# Side-chain swaps in a minibinder against a Streptomyces killer toxin-like crystallin domain protein

The target was the Streptomyces killer toxin-like beta/gamma crystallin domain-containing protein from Actinomycetes.

Target sequence: MKRTVKRSVLSALTTLGAAISLTLVTSPQAHAIDMVECGPSDFLTVNWHIEYGGSWSTEKSCFANAGEFDMDVMGTEWLDSISTGNNRVQWWGDGRWQPDTPIGKNTVYTFPNHPGGVALDWIRIL

Starting binder: SAEEKLEMIASKKVTKEYIRELHLVKNKVLGSGHEEYKAMIKDADDNGTPEEIPTVLVYIMKALQ

Predicted complex (target, then binder):
Amino acid sequence: MKRTVKRSVLSALTTLGAAISLTLVTSPQAHAIDMVECGPSDFLTVNWHIEYGGSWSTEKSCFANAGEFDMDVMGTEWLDSISTGNNRVQWWGDGRWQPDTPIGKNTVYTFPNHPGGVALDWIRIL
Amino acid sequence: SAEEKLEMIASKKVTKEYIRELHLVKNKVLGSGHEEYKAMIKDADDNGTPEEIPTVLVYIMKALQ
Repeated sequence: MKRTVKRSVLSALTTLGAAISLTLVTSPQAHAIDMVECGPSDFLTVNWHIEYGGSWSTEKSCFANAGEFDMDVMGTEWLDSISTGNNRVQWWGDGRWQPDTPIGKNTVYTFPNHPGGVALDWIRIL
Repeated sequence: SAEEKLEMIASKKVTKEYIRELHLVKNKVLGSGHEEYKAMIKDADDNGTPEEIPTVLVYIMKALQ
């Protein structure tokens, strides 16, 4: 009788717990970072390369809107340069978000002391 | 052998479209409510080898059609 309703309430509490977690993950965000077609100078442009099985593939990826994008899909990803466009930018590599002060708008950021690039796992627009 | 399979996967694959598809499916799932697929990705990222990540992503891509 009411024992069944209490079990349903406990199930609802479990569901609410899951819903709370989903709400935290899916909290209203104005935007999410998108991978977009390169061309417009306002977009973040990331020049990078992927290393796998002794092979290399040079890549250019472009992004718009604030958020974090997971670059790690195969092999090892190496960041070669960033053109920030109308964005403030960090990258995750070697276990940290860097640089500590985000790269400012309208900036081309390069790695002259690292001709093979630096480690790249995530890209972030702030 | 596992080495032969890895070489076949690598040699068969790296086109810009393939890499882009992997990026799109990974980030689409990470931003979604597909909790089982998110958990598979996290497990591959945390505990898998670099070769397992694209394998998991291809599986998910095919499951989502």

Every structure and every effect on binding described here came from a computational prediction, and none was measured.

## Val14 to Phe and Ile53 to Gln

Carrying Val14 to Phe and Ile53 to Gln, the binder was greatly improved in predicted binding over the start. Its loop residue Val14 had touched only target Met74, whereas Phe also reached Tyr52. In helix 4, Gln53 stayed against target Val73 and added hydrogen bonds to the backbone and side chain of Asp72, which Ile could not offer. Either swap may have driven the gain. This mutant became the template, the design on which further swaps were made.

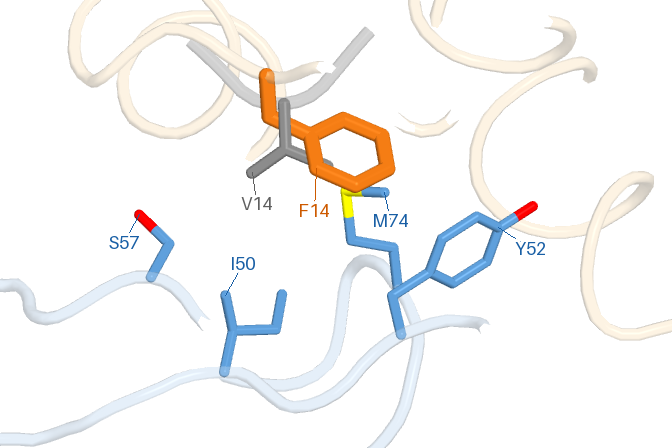
Val14 to Phe, with the old side chain gray, the new one orange, and target Ile50, Tyr52, Ser57 and Met74 blue. Here and below, any dashes link polar atoms that lie close in one sampled model; the discussion ignores those that don't recur across predictions.

## His23 to Asn and Lys26 to Arg

For His23 to Asn with Lys26 to Arg, the computed verdict was strongly unfavorable, and the binder could not be placed reliably. In the template's helix 2, His23 nestled among target Met35, Trp48, Phe69, Met71 and Val73, while Lys26 formed a salt bridge with target Asp70. Both also hydrogen-bonded to the target backbone. Asn may have been too small, or Arg the wrong shape despite its preserved charge.

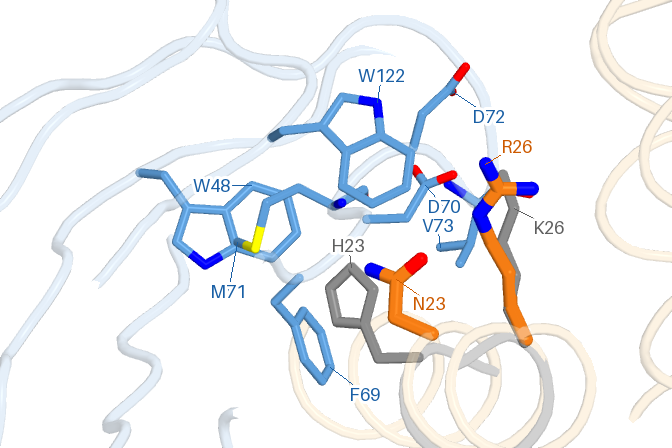
His23 to Asn and Lys26 to Arg, overlaid on the template pose near target Trp48, Phe69, Asp70 and Met71.

## Asp45 to Pro

With Asp45 to Pro, the binder was predicted to rank far below the template, and no trustworthy complex emerged. Binder Asp45 lay near target Asp70 and Asp72, so removing its charge might have eased repulsion. Proline, however, lacks a backbone amide hydrogen and may have disrupted helix 3.

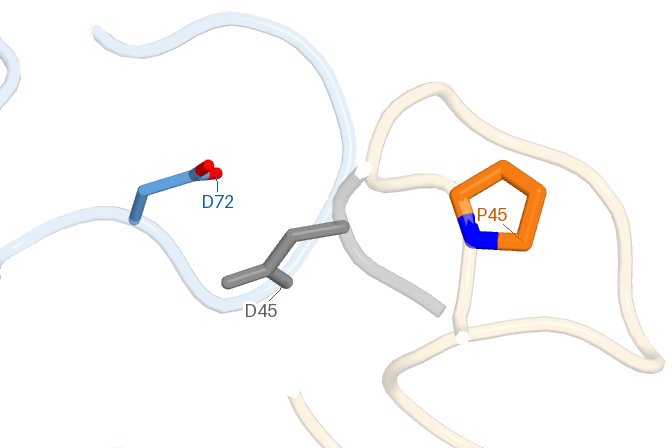
Asp45 to Pro beside target Asp72.

## Lys12 to Gly

Carrying Lys12 to Gly, the binder improved on the template in modelled binding. The lysine had rested against target Tyr52 and Gly53, whereas glycine made a backbone hydrogen bond to target Ser55. Binder Ile9 gained a backbone hydrogen bond to target Tyr52, and binder Leu22 reached target Met74. Glycine's flexibility probably let the loop settle closer. This mutant became the template.

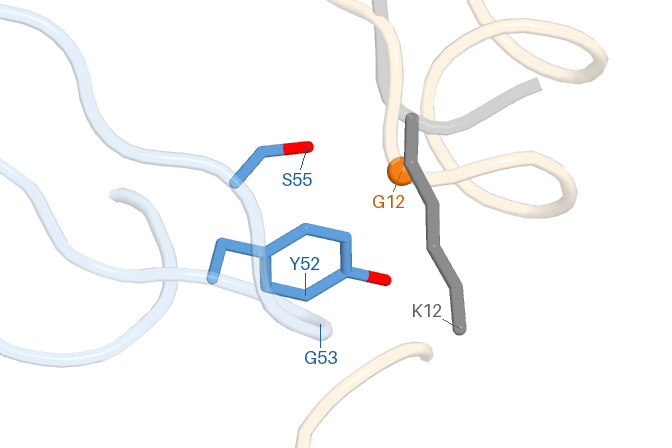
Lys12 to Gly with target Tyr52, Gly53 and Ser55.

## Phe14 to Val

For the reversal of Phe14 to Val, the predicted verdict was unfavorable. The ring had by now spread across target Ile50, Tyr52, Ser55, Ser57 and Met74, and Val retained only Tyr52 and Met74. A new contact between binder Ile19 and target Ile50 apparently did not compensate. This single swap supported a contribution from Phe14 in its own right.

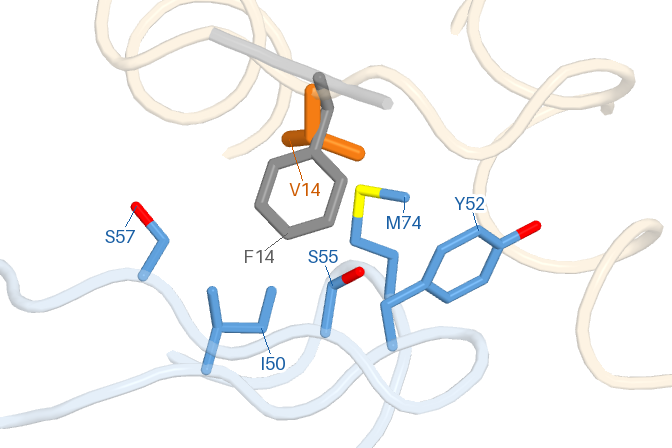
Phe14 to Val with target Ile50, Tyr52, Ser55, Ser57 and Met74.

## Pro54 to Ala

With Pro54 to Ala, the mutant was expected to bind less well than the template. Both side chains touched target Met74 from helix 4, but binder Gln53 lost its hydrogen bond to the target Asp72 backbone, and binder Lys26 left target Val73. Although binder Pro50 now met target Tyr52, the losses suggested that the rigid Pro54 had helped align the interface.

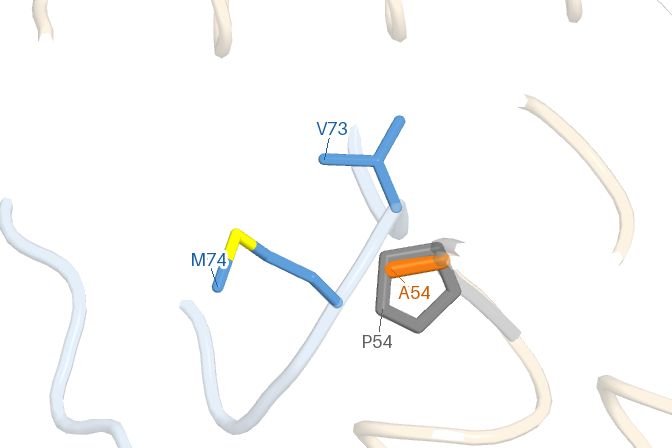
Pro54 to Ala beside target Val73 and Met74.

## Phe14 to Arg

Carrying Phe14 to Arg, the binder was impaired in predicted binding relative to the template. Arg found no lasting partner, and the bond from binder Gly12 to target Ser55 disappeared, though binder Ile9 picked up target Met74. Taken with the Val result, this suggested that the patch preferred a broad, nonpolar ring.

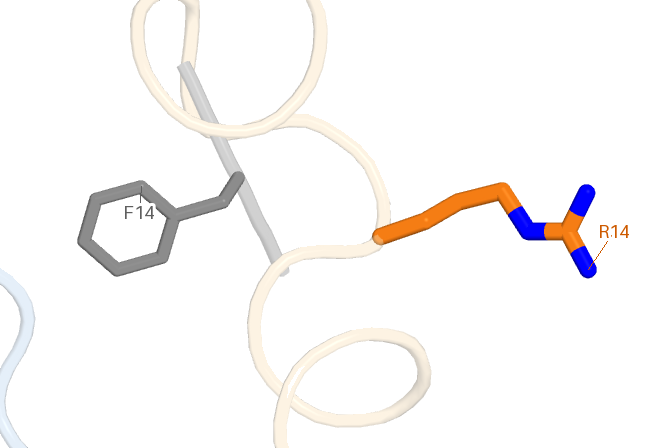
Phe14 to Arg, with the old binder overlaid on the new pose and no target residue near enough to draw.

## Lys16 to Ser and Gly31 to Ala

For Lys16 to Ser with Gly31 to Ala, both in helix 2, the computed verdict was neutral. Position 16 traded a hydrogen bond to the target Thr58 backbone for one to Glu59, and binder Ile19 gained target Ile50. Position 31 made no consistent contact before or after. One polar link seemed to replace another, and the template was kept.

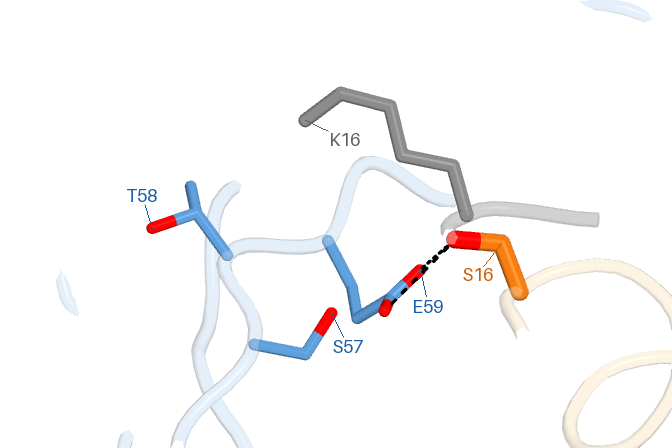
Lys16 to Ser with target Ser57, Thr58 and Glu59.

## Gly31 to Tyr and Gln53 to Glu

With Gly31 to Tyr and Gln53 to Glu, the binder fell far below the template in the predicted ranking and had no dependable docking position. Glu put a negative charge where Gln53 had donated hydrogen bonds to target Asp72, making repulsion plausible. The bulky Tyr at binder position 31 could also have contributed.

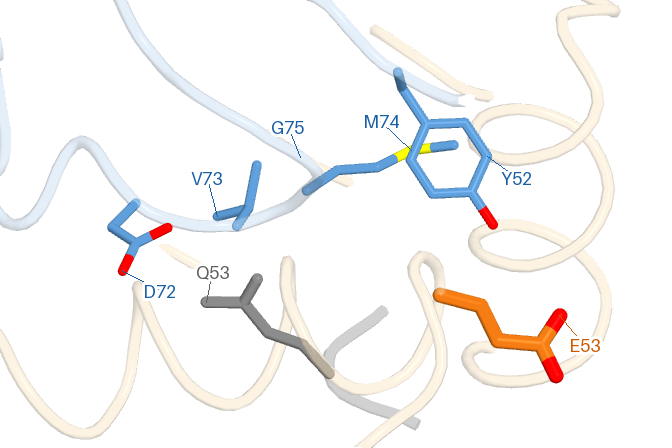
Gln53 to Glu, overlaid on the template pose near target Asp72, Val73 and Met74.

## Arg20 to Pro and Leu30 to Lys

Carrying Arg20 to Pro and Leu30 to Lys, the binder was severely impaired in modelled binding, and its placement became uncertain. Binder Arg20 had leaned on target Met35, and Leu30 on target Asp70. Lys might have suited that acid, so I suspected that proline had distorted helix 2, although the swaps were not separated.

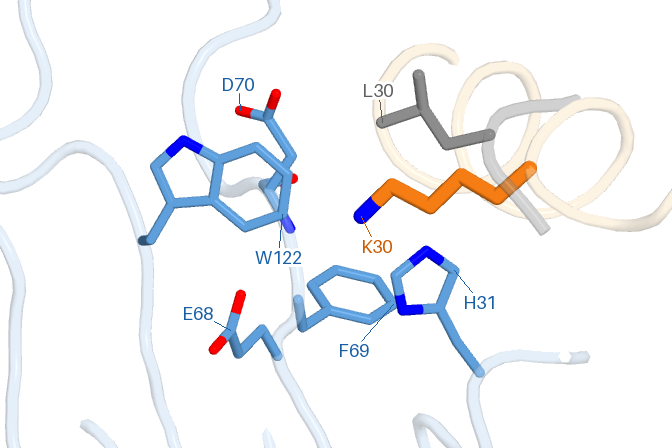
Leu30 to Lys, overlaid on the template pose near target Glu68, Phe69 and Asp70.

## Arg20 to Phe and Asn27 to Tyr

For Arg20 to Phe with Asn27 to Tyr, the predicted verdict was strongly unfavorable, with no convincing bound arrangement. In helix 2, the small amide of Asn27 had fitted against target Phe69 and hydrogen-bonded to the Asp70 backbone. Tyr probably could not reproduce that fit, though Phe20 might also have disturbed the contact with target Met35.

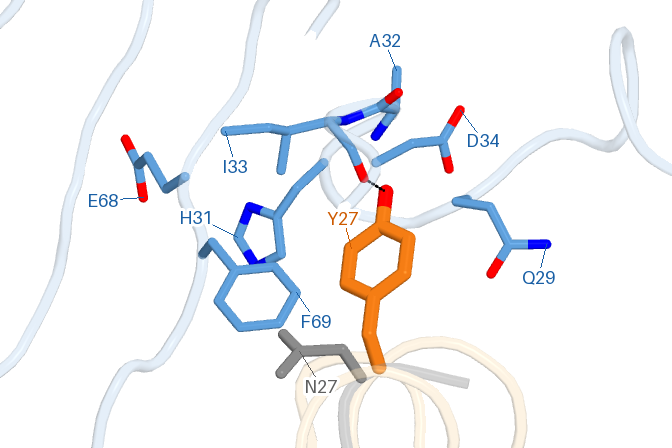
Asn27 to Tyr with target residues including His31, Ile33, Glu68 and Phe69.

## Asn27 to Gln and Leu57 to Arg

With Asn27 to Gln and Leu57 to Arg, the mutant was expected to rank far below the template, and its binding geometry was unresolved. Gln lengthened the amide's reach, perhaps overshooting the target Asp70 backbone. Arg brought charge to helix 4 where Leu57 had covered the nonpolar target Val73. Either could have been costly.

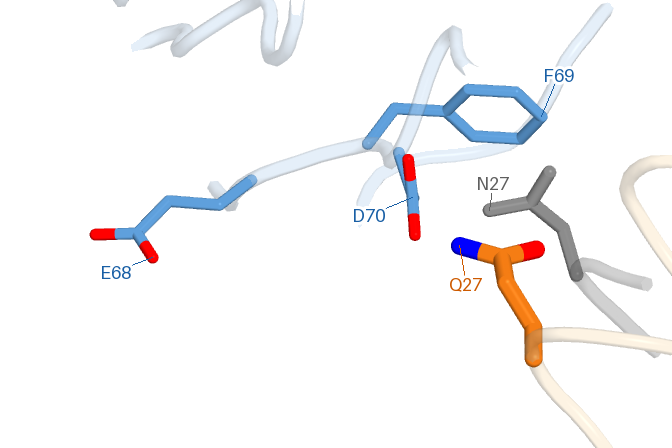
Asn27 to Gln with target Glu68, Phe69 and Asp70.

## Lys16 to Leu and Arg20 to Glu

Carrying Lys16 to Leu and Arg20 to Glu, the binder was greatly impaired in computed binding. Leu16 lay against target Glu59 without the former hydrogen bond to Thr58. Glu20 still touched target Met35, and binder Ile19 gained target Met74. These modest changes hardly explained so large a drop, though making helix 2 more negative beside an acidic surface may have mattered.

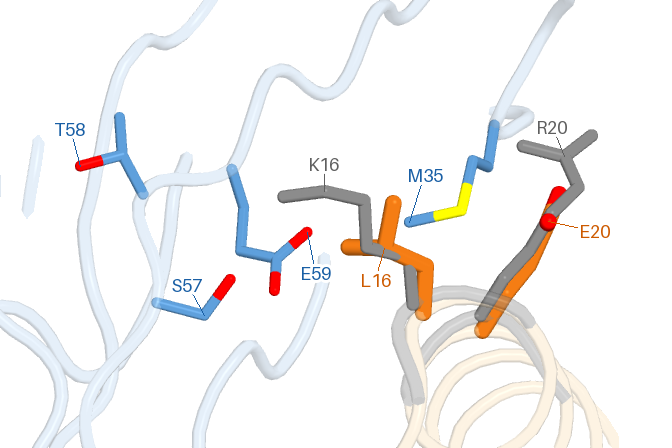
Lys16 to Leu and Arg20 to Glu with target Met35, Ser57, Thr58 and Glu59.

## Ile9 to Trp and His23 to Arg

For Ile9 to Trp with His23 to Arg, the modelled verdict was unfavorable. In helix 1, Trp9 lay across target Ile50 and Tyr52 in place of the earlier backbone hydrogen bond. Arg23 kept the histidine's partners except target Met35. The binder shifted, bringing its Ile19 onto target Val73 and Met74, while its Gly12 lost target Ser55 and its Phe14 lost target Ile50 and Tyr52. Trp may have competed with Phe14 for that patch.

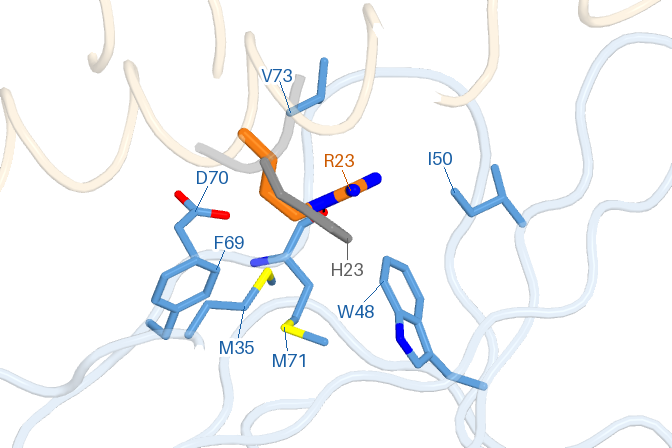
His23 to Arg among target Met35, Trp48, Phe69, Met71 and Val73.

## Gln53 to Asn and Leu57 to Trp

With Gln53 to Asn and Leu57 to Trp, the binder was predicted to rank far below the template and could not be docked with confidence. The shorter amide may have fallen short of target Asp72, or the large indole may have crowded target Val73.

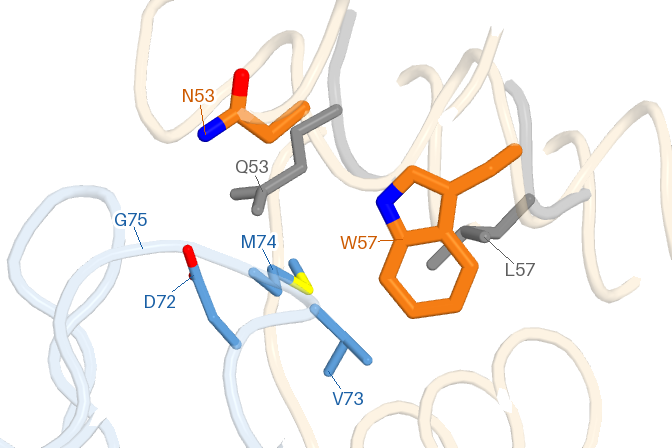
Gln53 to Asn and Leu57 to Trp, overlaid on the template pose near target Asp72, Val73 and Met74.

## Tyr18 to Met and Lys62 to Asp

Carrying Tyr18 to Met and Lys62 to Asp, the binder improved on the template in predicted binding. In helix 2, Met18 touched target Met74 as Tyr had, while binder Leu22 lost that contact. Position 62 in helix 4 had no stable target partner in either form. The contacts did not explain the gain, and both swaps were kept.

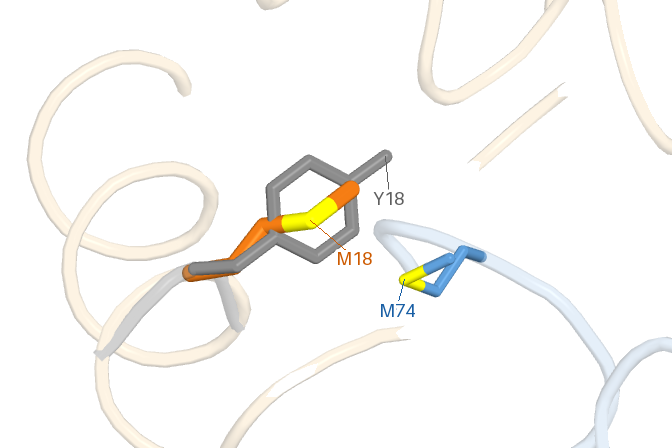
Tyr18 to Met beside target Met74.

## The combined swaps and the target's preferences

That mutant was the best overall and ranked far above the start in predicted binding. It combined Lys12 to Gly, Val14 to Phe, Tyr18 to Met, Ile53 to Gln and Lys62 to Asp.

Final binder: SAEEKLEMIASGKFTKEMIRELHLVKNKVLGSGHEEYKAMIKDADDNGTPEEQPTVLVYIMDALQ

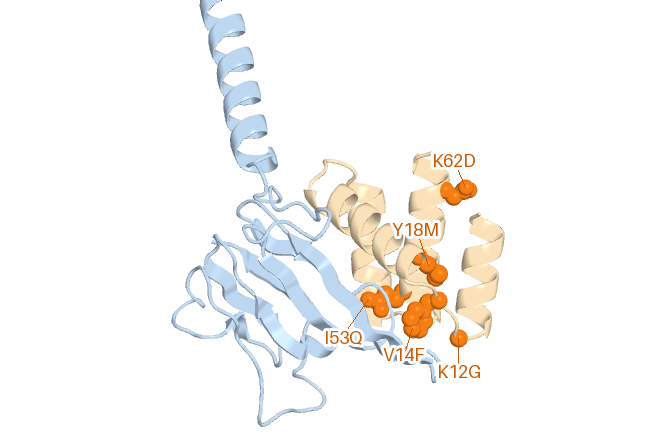
The final complex, with the target pale blue, the binder pale orange and side chains differing from the start as orange spheres.

The predictions favored a binder loop with flexible Gly12 beside target Ser55 and aromatic Phe14 over target Ile50, Tyr52 and Met74, along with rigid Pro54 in helix 4. Single swaps supported each of these choices.

The remaining preferences were inferred from contacts and paired swaps. Nonpolar binder residues at 18, 19, 22 and 57 covered target Trp48, Ile50, Val73 and Met74, with binder His23 filling the adjoining hydrophobic site. Binder Lys26, Asn27 and Gln53 supplied hydrogen bond donors to target Asp70 and Asp72, and a polar residue at binder position 16 suited target Thr58 and Glu59.

The predictions disfavored Val or Arg at binder position 14. They also went against mutants that put proline at 20 or 45, added acids at 20 or 53, resized the side chains at 23, 26, 27 or 53, or brought charge or bulk to 57.